# Antibody Fv replacements against a Pseudonocardiaceae carrier domain-containing protein

Target, a carrier domain-containing protein from Pseudonocardiaceae: MSDNNLAAKVDLTLVDEVEEMVRNTAQLICAEQPDVPEPQSLMDLDSFSMVQILLELENTTGMQLLERFENFREGETFRDLAAFVVTLAAEDDAAAAAGEQPDTPAGAQDPARN

Starting Fv, with each chain numbered sequentially: VH: QVQLQHSGGGLEQPGGSLRISCAASGFTIRNSIMSWVRQAPGKGLQWVSTIIVRISRVHYADSVRGRFTVSRDTSKNMVYLQMNSLRVEDTALYYCVKNENGLFFWGQGTLVTVSS VL: DIQMTQSPATLSVSPGETVTLSCRASQSISRFLAWYRHKAGQAPMILVSGASSRASGAPARFSGSGYGTEFTLTITSLQSEDFAVYYCLQYSEFNLTFGQGTKVEVK

Predicted complex (target, then binder):
Amino acid sequence: MSDNNLAAKVDLTLVDEVEEMVRNTAQLICAEQPDVPEPQSLMDLDSFSMVQILLELENTTGMQLLERFENFREGETFRDLAAFVVTLAAEDDAAAAAGEQPDTPAGAQDPARN
Amino acid sequence: QVQLQHSGGGLEQPGGSLRISCAASGFTIRNSIMSWVRQAPGKGLQWVSTIIVRISRVHYADSVRGRFTVSRDTSKNMVYLQMNSLRVEDTALYYCVKNENGLFFWGQGTLVTVSS
Amino acid sequence: DIQMTQSPATLSVSPGETVTLSCRASQSISRFLAWYRHKAGQAPMILVSGASSRASGAPARFSGSGYGTEFTLTITSLQSEDFAVYYCLQYSEFNLTFGQGTKVEVK
Repeated sequence: MSDNNLAAKVDLTLVDEVEEMVRNTAQLICAEQPDVPEPQSLMDLDSFSMVQILLELENTTGMQLLERFENFREGETFRDLAAFVVTLAAEDDAAAAAGEQPDTPAGAQDPARN
Repeated sequence: QVQLQHSGGGLEQPGGSLRISCAASGFTIRNSIMSWVRQAPGKGLQWVSTIIVRISRVHYADSVRGRFTVSRDTSKNMVYLQMNSLRVEDTALYYCVKNENGLFFWGQGTLVTVSS
Repeated sequence: DIQMTQSPATLSVSPGETVTLSCRASQSISRFLAWYRHKAGQAPMILVSGASSRASGAPARFSGSGYGTEFTLTITSLQSEDFAVYYCLQYSEFNLTFGQGTKVEVK
């Protein structure tokens, strides 16, 4: 399945829809590895695959997820990640309603500043 | 075709500094995860660091934390390893490695020698 | 950190033999295990990733298996270029760890 078939109208307030998006994204990323079973939970993912999934979710949703993911410490299931995304989306919506920018990681690292 | 070209190796004294570079071609590093791996003479392979290039987040081996810094320049498609407070134990052949989907691509390596 | 232990440390064999190398992880790494062949003066060559997926360009005589904590690499019909050091690598975490290596040498 190509990225174009994930064309979005995922409702980021509905955890069931977000869970399906997360699961499909994980399956897509892992399908590029021959002879690897479809992942059933986050425990089936290495750290490199996890970063790729988060990057693809950012592309699909327009959210900033990768730098915020370090606050996701207790999840094992795709639903756990989906709930985290729903929470972050609600925070972004609240910030937009208050006239704030969406969550931007403080101190984003820049090699030129080190 | 993926290629990783190293430069900047050489001889330094303990306590000195050296920067080595890795130029990537055949792909753009922006959405890549890159690693440094080294091999001291007569020893096995040792991981040094990993960078998530897009956000410049770096993980370091304990033996180099606080002394080595990894950086990148996405406009030049380059990754750098800045080595400070060098020790004799840092003498090794240093490899730049591209990590992608369980596939790893290695450069040719560059030799760093630290001796009195 | 996840510790990787390879066995045997050294294997003395003749060309054409079939050999099996072992790698054990100190905790489960699922299938996130790679095997490399490393000849002195050359960059390591990936043979297998994902425990059992043979890398593009790796000869068909190499096969991997395993899951969790115990993994093997099998080399059928050893060729002259196969007398080298073999490393396993876990990539379950960004803090990558290599096994100490298995040296395969001519008897």

All structures and binding outcomes here were computed rather than measured.

## Heavy-chain glycine 102 to alanine, light-chain phenylalanine 94 to tyrosine

With Ala102 in CDR-H3 and Tyr94 in CDR-L3, the mutant was predicted to grip the target worse than its parent, the starting Fv. Neither had a reliable pose, so contacts could not explain the difference. A mutant replaced the parent only if it did better, and this one was dropped.

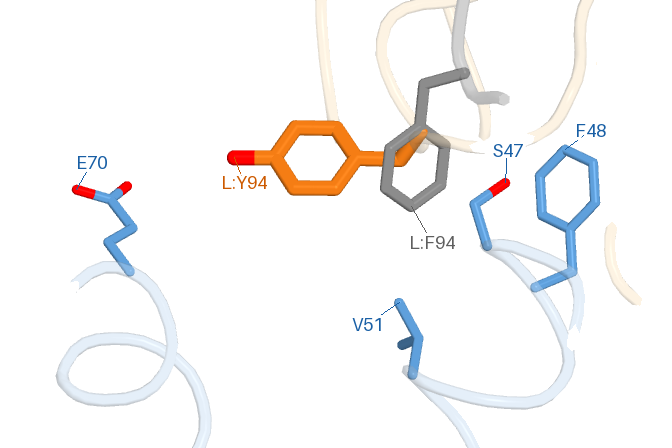
Light-chain phenylalanine 94 (gray) to tyrosine (orange), with target Ser47, Phe48, Val51 and Glu70 (blue). The close-ups each come from a single predicted structure, whose polar contacts are dashed; the discussion ignores those that don't recur across predictions.

## Heavy-chain isoleucine 55 to leucine, light-chain tyrosine 91 to proline and phenylalanine 94 to serine

Predicted binding after these CDR-H2 and CDR-L3 replacements was weaker. The light chain gave up two aromatic rings, and proline restricts the backbone, but without a dependable pose the cause stayed open.

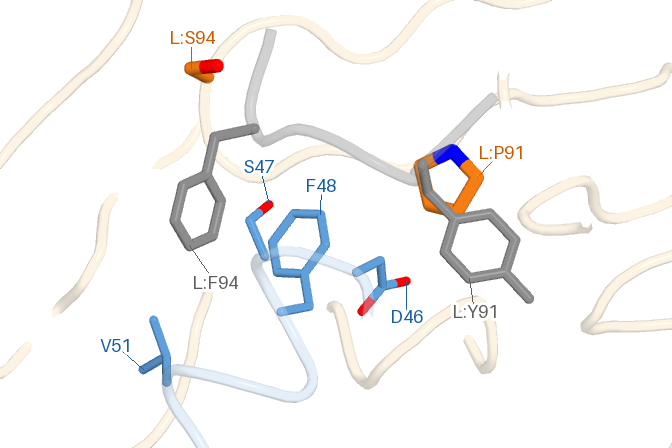
Light-chain phenylalanine 94 to serine and tyrosine 91 to proline, with target Asp46, Ser47, Phe48 and Val51.

## Heavy-chain isoleucine 33 to valine

This CDR-H1 mutant bound more strongly than the parent in the prediction. A credible pose emerged, with heavy-chain Val33 against target Phe48 and Val51. Valine keeps isoleucine's branched, hydrophobic character with one carbon fewer, which may have let it fit this nonpolar patch more easily. The mutant became the parent.

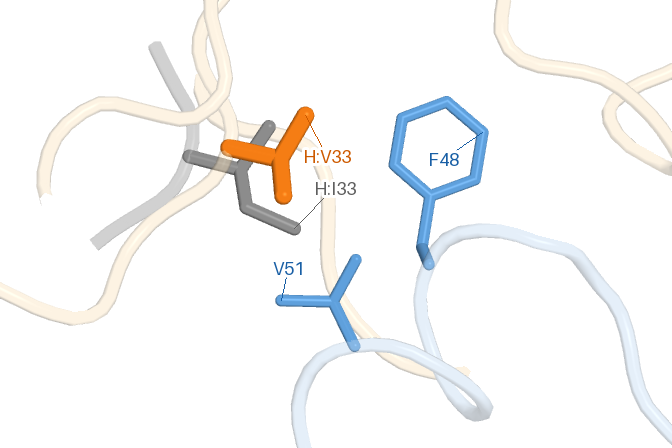
Heavy-chain isoleucine 33 to valine, with target Phe48 and Val51.

## Light-chain tyrosine 91 to glycine

With glycine at this CDR-L3 position, the modelled grip was worse. Tyrosine had rested against target Asp46 and Phe48, whereas glycine only grazed them and Ser47. Light-chain Ser53 gained a hydrogen bond to the target's Asp35 backbone, but that apparently could not make up for the missing ring.

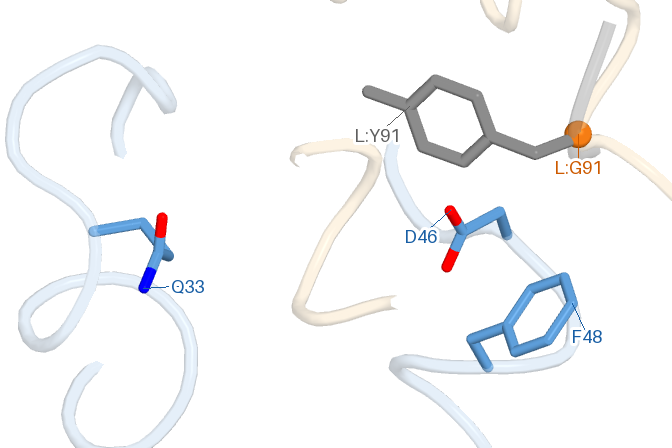
Light-chain tyrosine 91 to glycine, with target Gln33, Asp46 and Phe48.

## Heavy-chain asparagine 31 to isoleucine

Computed binding after this CDR-H1 replacement was weaker. Asparagine had lain against target Leu55, and the mutant had no trustworthy pose. A hydrophobic residue might seem a natural partner for leucine, but isoleucine's branching near the backbone may have suited the loop poorly.

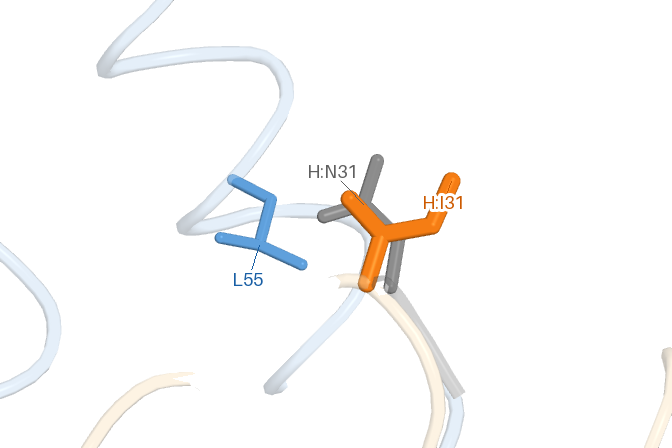
Heavy-chain asparagine 31 to isoleucine, with target Leu55.

## Light-chain phenylalanine 32 to glycine, glycine 50 to tyrosine and tyrosine 91 to valine

This mutant, changed in all three light-chain CDRs, was predicted to bind on par with the parent. Phe32 had covered target Asp44, Leu45 and Asp46, while glycine just brushed Asp46. Position 50 went from skimming target Gln33 to packing on Val36 and hydrogen bonding to the Asp44 backbone. Val91 kept tyrosine's packing partners and added backbone hydrogen bonds to target Ser47.

The pose shifted, costing light-chain Ser92 its bonds to Ser47 and heavy-chain Asn31 its contact with target Leu55. Gains and losses seemed to cancel, and the parent stayed.

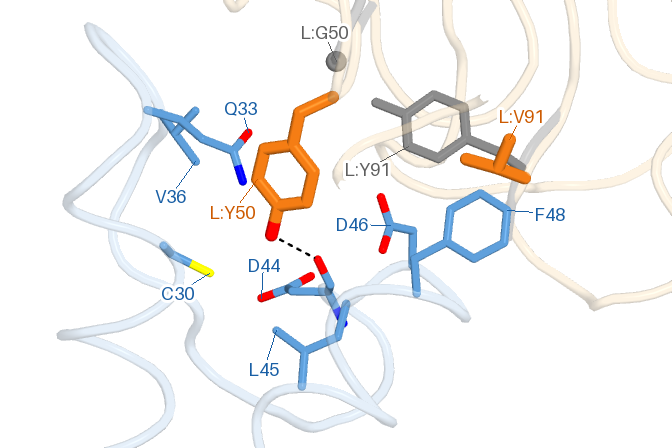
Light-chain tyrosine 91 to valine and glycine 50 to tyrosine, with target Gln33, Val36, Asp44, Asp46 and Phe48.

## Light-chain serine 53 to lysine

With lysine here in CDR-L2, the Fv was expected to hold the target less well. Serine had hydrogen bonded to the target's Pro34 backbone, but lysine found no lasting partner, and light-chain Ser92 also lost a bond to target Ser47. A short hydroxyl probably suited this spot better than a long, flexible cation, even on an acidic target.

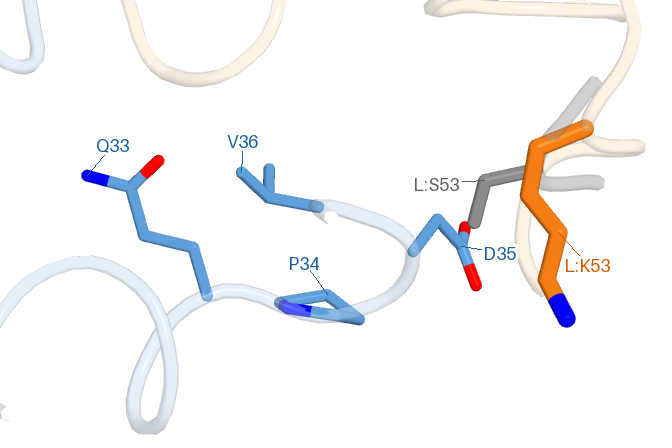
Light-chain serine 53 to lysine, with target Gln33, Pro34, Asp35 and Val36.

## Light-chain serine 30 to asparagine and glutamate 93 to isoleucine

Predicted binding after this pair was stronger. Before and after, position 30 in CDR-L1 only grazed target Met43 and Asp44, and position 93 in CDR-L3 only grazed Ser47 and Phe48. The contacts therefore did not explain the gain, and neither replacement could be credited alone. Both were carried forward.

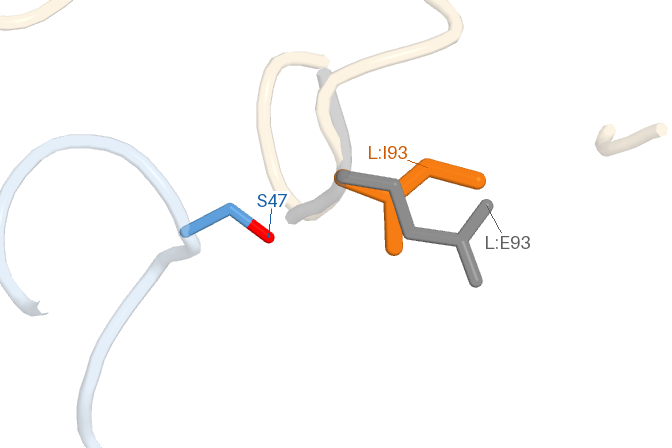
Light-chain glutamate 93 to isoleucine, with target Ser47.

## Light-chain tyrosine 91 to glycine in the Asn30 and Ile93 parent

This mutant's computed binding was far weaker than the parent's. Tyrosine's packing on target Asp46 and Phe48 was removed, and this time no convincing pose remained. Both glycine mutants suggested that position 91 needed a side chain to fill this space.

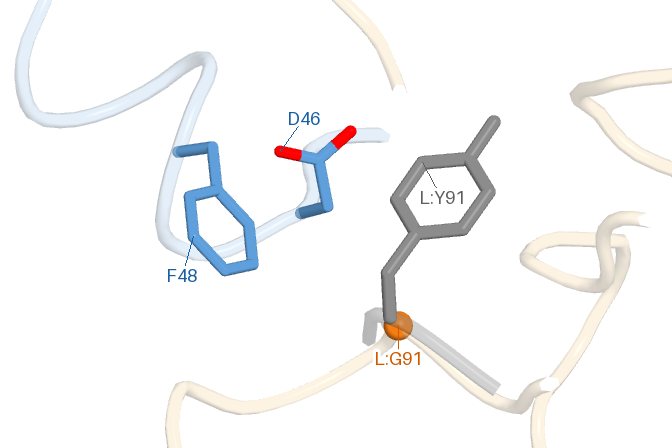
Light-chain tyrosine 91 to glycine, overlaid on the parent's pose, with target Asp46 and Phe48.

## Heavy-chain isoleucine 52 to methionine, light-chain serine 49 to histidine

With Met52 in CDR-H2 and His49 in the light-chain framework, the predicted grip was far worse. Ile52 had packed on target Val51, while Ser49 had no stable contact. The mutant could not be placed reliably. Either the longer methionine or the bulkier histidine might have disturbed the fit.

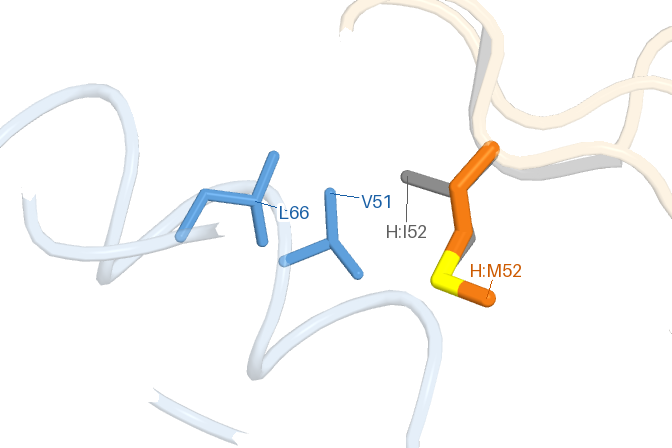
Heavy-chain isoleucine 52 to methionine, overlaid on the parent's pose, with target Val51 and Leu66.

## Light-chain serine 92 to threonine and isoleucine 93 to glutamate

Modelled binding after these CDR-L3 replacements was stronger. Thr92 kept serine's backbone hydrogen bonds to target Ser47, and the restored Glu93, like isoleucine, scarcely touched Ser47 and Phe48. Light-chain Arg31 lost a bond to the target's Asp44 backbone, so the contacts offered no clear explanation. Threonine's branching may have steadied the loop, though it was not tested alone. This mutant became the parent.

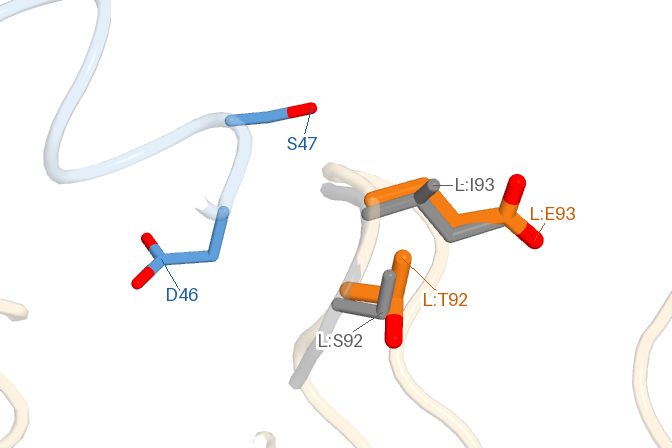
Light-chain serine 92 to threonine and isoleucine 93 to glutamate, with target Asp46 and Ser47.

## Heavy-chain isoleucine 55 to leucine, light-chain leucine 96 to tyrosine

This mutant was predicted to bind far more weakly than the parent. Heavy-chain Leu55 preserved the packing on target Leu66 and Glu67, but Tyr96 in CDR-L3 lost leucine's contact with Phe48, and the pose moved.

Heavy-chain Arg54 gained a salt bridge to target Glu67, and Asn101 reached target Gln33 and Phe48. However, heavy-chain Ile52 left target Val51, heavy-chain Asn99 left Phe48, and light-chain Asn30 lost a hydrogen bond to the target's Met43 backbone. The disrupted packing plausibly outweighed the gains.

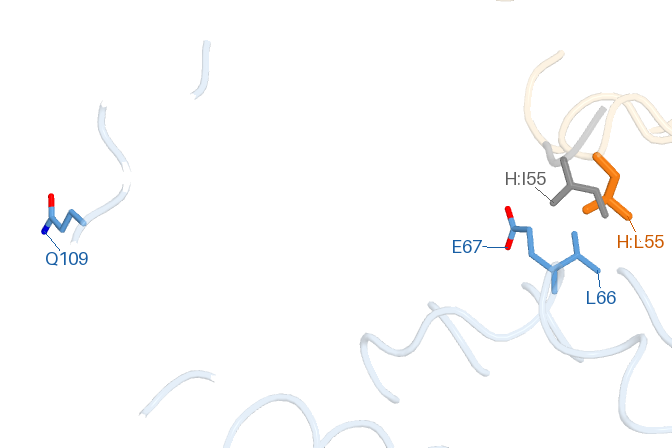
Heavy-chain isoleucine 55 to leucine, with target Leu66, Glu67 and Gln109.

## Heavy-chain isoleucine 55 to phenylalanine and asparagine 99 to arginine, light-chain leucine 96 to phenylalanine

With these three larger residues, the computed grip was far worse. Ile55 had contacted target Leu66 and Glu67, while Asn99 in CDR-H3 and light-chain Leu96 had both packed on Phe48. No reliable pose survived. Crowding around Phe48 was a reasonable guess, but no single replacement could be blamed.

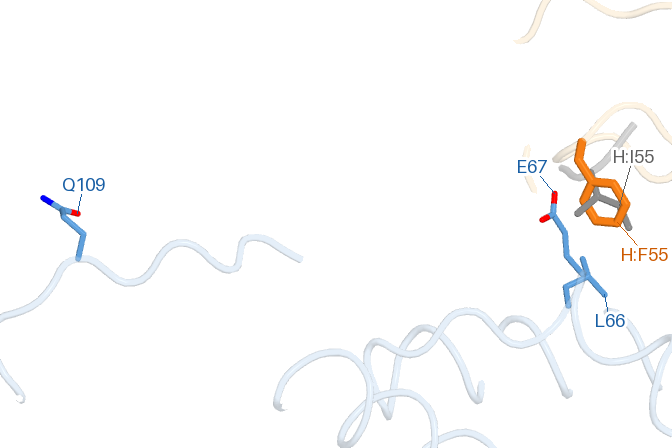
Heavy-chain isoleucine 55 to phenylalanine, with target Leu66, Glu67 and Gln109.

## Light-chain phenylalanine 32 to arginine and tyrosine 91 to aspartate

Predicted binding after this pair was far weaker. Arg32 formed a salt bridge with target Asp46 but gave up phenylalanine's packing on Asp44 and Leu45. Asp91 traded tyrosine's packing for a negative charge close to that same Asp46. The pose shifted, and light-chain Asn30 and Thr92 lost hydrogen bonds to target Met43 and Ser47, respectively. One salt bridge apparently could not offset the repulsion and two lost rings.

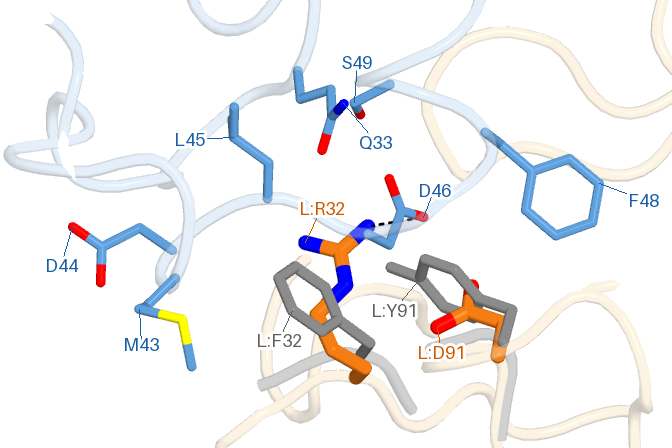
Light-chain phenylalanine 32 to arginine and tyrosine 91 to aspartate, with target Asp44, Leu45, Asp46 and Phe48.

## Light-chain asparagine 30 to isoleucine and phenylalanine 94 to leucine

This mutant's modelled binding fell far below the parent's. Ile30 lacked the amide that had bonded to the target's Met43 backbone. Leu94 still packed on target Ser47 and Phe48 but no longer reached Val51. Heavy-chain Arg54 gained a hydrogen bond to target Asn59, while heavy-chain Asn31 left target Leu55. The lost bond and the shorter reach could both have contributed.

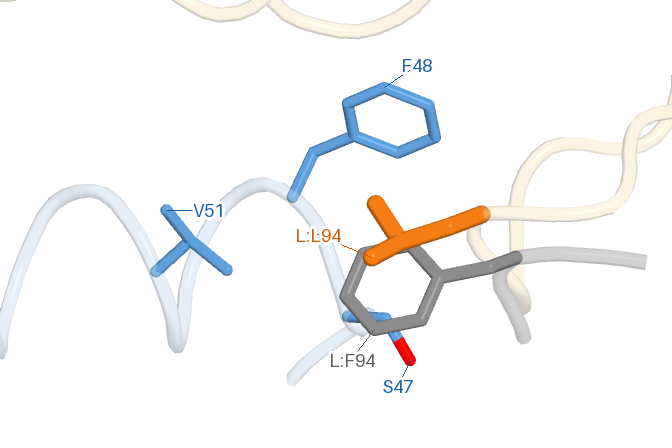
Light-chain phenylalanine 94 to leucine, with target Ser47, Phe48 and Val51.

## Heavy-chain isoleucine 55 to leucine, glycine 102 to threonine and leucine 103 to arginine

With these replacements, the Fv was predicted to grip the target better. Leu55 stayed against target Leu66 and Glu67. In CDR-H3, two positions without steady contacts now reached the target, Thr102 packing on Gln33 and Arg103 brushing Glu32.

Heavy-chain Asn101 gained hydrogen bonds to the target's Ile29 backbone and to Gln52, and Arg54 formed a salt bridge with Glu67, although Ile52 left target Val51. A better seated CDR-H3 may explain the gain, but no replacement was isolated. All three were carried forward.

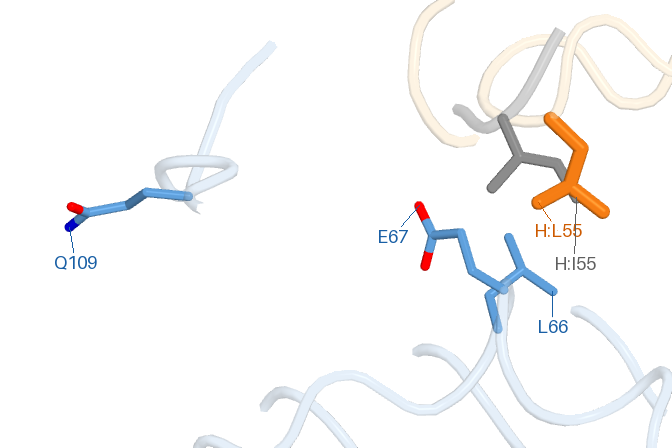
Heavy-chain isoleucine 55 to leucine, with target Leu66, Glu67 and Gln109.

## Heavy-chain phenylalanine 104 to asparagine, light-chain arginine 54 to glycine and leucine 96 to tyrosine

Computed binding after these replacements was about the same, so the parent stayed. Position 104 in CDR-H3 and position 54 in CDR-L2 had no steady target contact before or after. Tyr96 only grazed target Phe48, where leucine had packed. Heavy-chain Asn101 gained packing on Phe48 but lost its bonds to target Ile29 and Gln52, and heavy-chain Val33 left Val51. The new packing may have compensated, though the contacts did not fully explain the tie.

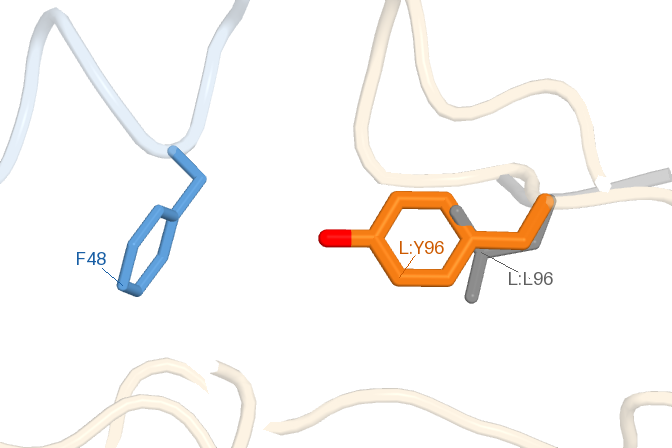
Light-chain leucine 96 to tyrosine, with target Phe48.

## Heavy-chain threonine 102 to asparagine, light-chain leucine 96 to tyrosine

This mutant was expected to bind more weakly than the parent. Asn102 skimmed target Glu32 and Gln33 where threonine had packed on Gln33, and Tyr96 again barely reached Phe48. Heavy-chain Val33 lost target Val51, and Asn101 lost Gln52. Tyr96 never reproduced leucine's packing, though it always came with other replacements and its own cost remained uncertain.

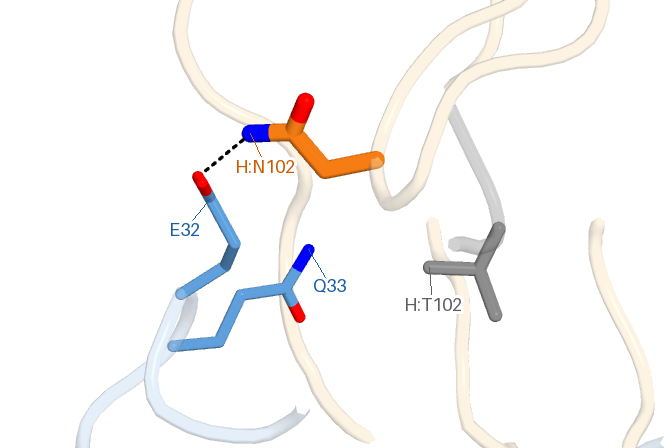
Heavy-chain threonine 102 to asparagine, with the parent overlaid on the new pose, beside target Glu32 and Gln33.

## The resulting Fv

The best design carried heavy-chain Val33, Leu55, Thr102 and Arg103 with light-chain Asn30 and Thr92. It had a confident modelled interface and was predicted to bind far better than the starting Fv.

Its sequence: VH: QVQLQHSGGGLEQPGGSLRISCAASGFTIRNSVMSWVRQAPGKGLQWVSTIIVRLSRVHYADSVRGRFTVSRDTSKNMVYLQMNSLRVEDTALYYCVKNENTRFFWGQGTLVTVSS VL: DIQMTQSPATLSVSPGETVTLSCRASQSINRFLAWYRHKAGQAPMILVSGASSRASGAPARFSGSGYGTEFTLTITSLQSEDFAVYYCLQYTEFNLTFGQGTKVEVK

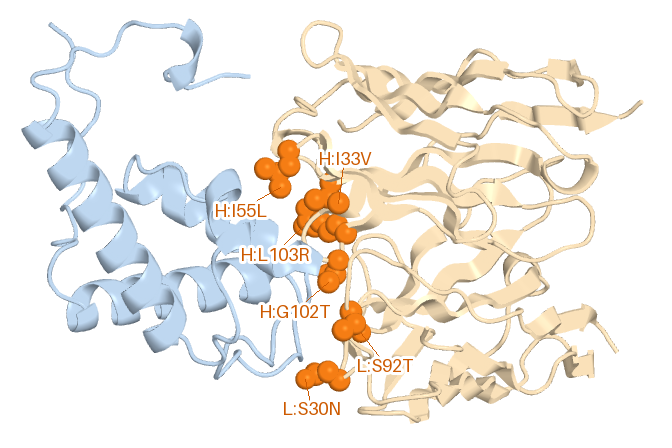
The whole complex, with the target pale blue, the Fv pale orange and side chains differing from the start as orange spheres.

## What the predictions favored for this target

The predictions favored close packing around target Phe48 and Val51. Heavy-chain Val33 and light-chain Phe94 touched both, while heavy-chain Asn99 and light-chain Tyr91 and Leu96 also met Phe48. That suggested compact side chains at heavy-chain 33 and 99 and light-chain 96, with aromatic bulk at light-chain 91 and 94. Light-chain Phe32 covered target Asp44 to Asp46, and aliphatic heavy-chain Leu55 lay against Leu66 and Glu67.

Small polar residues suited the surroundings. Light-chain Ser49 and Ser53 bonded to target Gln33 and the Pro34 backbone, and Thr92 held Ser47 through its own backbone. Heavy-chain Asn101 bonded to target Ile29, Ser49 and Gln52, while Thr102 packed on Gln33 and Asn31 on Leu55. Positive charge fitted at heavy-chain Arg54, between target Glu58 and Glu67.

The predictions argued against glycine at light-chain 91, lysine at light-chain 53 and isoleucine at heavy-chain 31. Less directly, because those replacements came in groups, they also disfavored an acid beside target Asp46 and larger side chains crowding Phe48.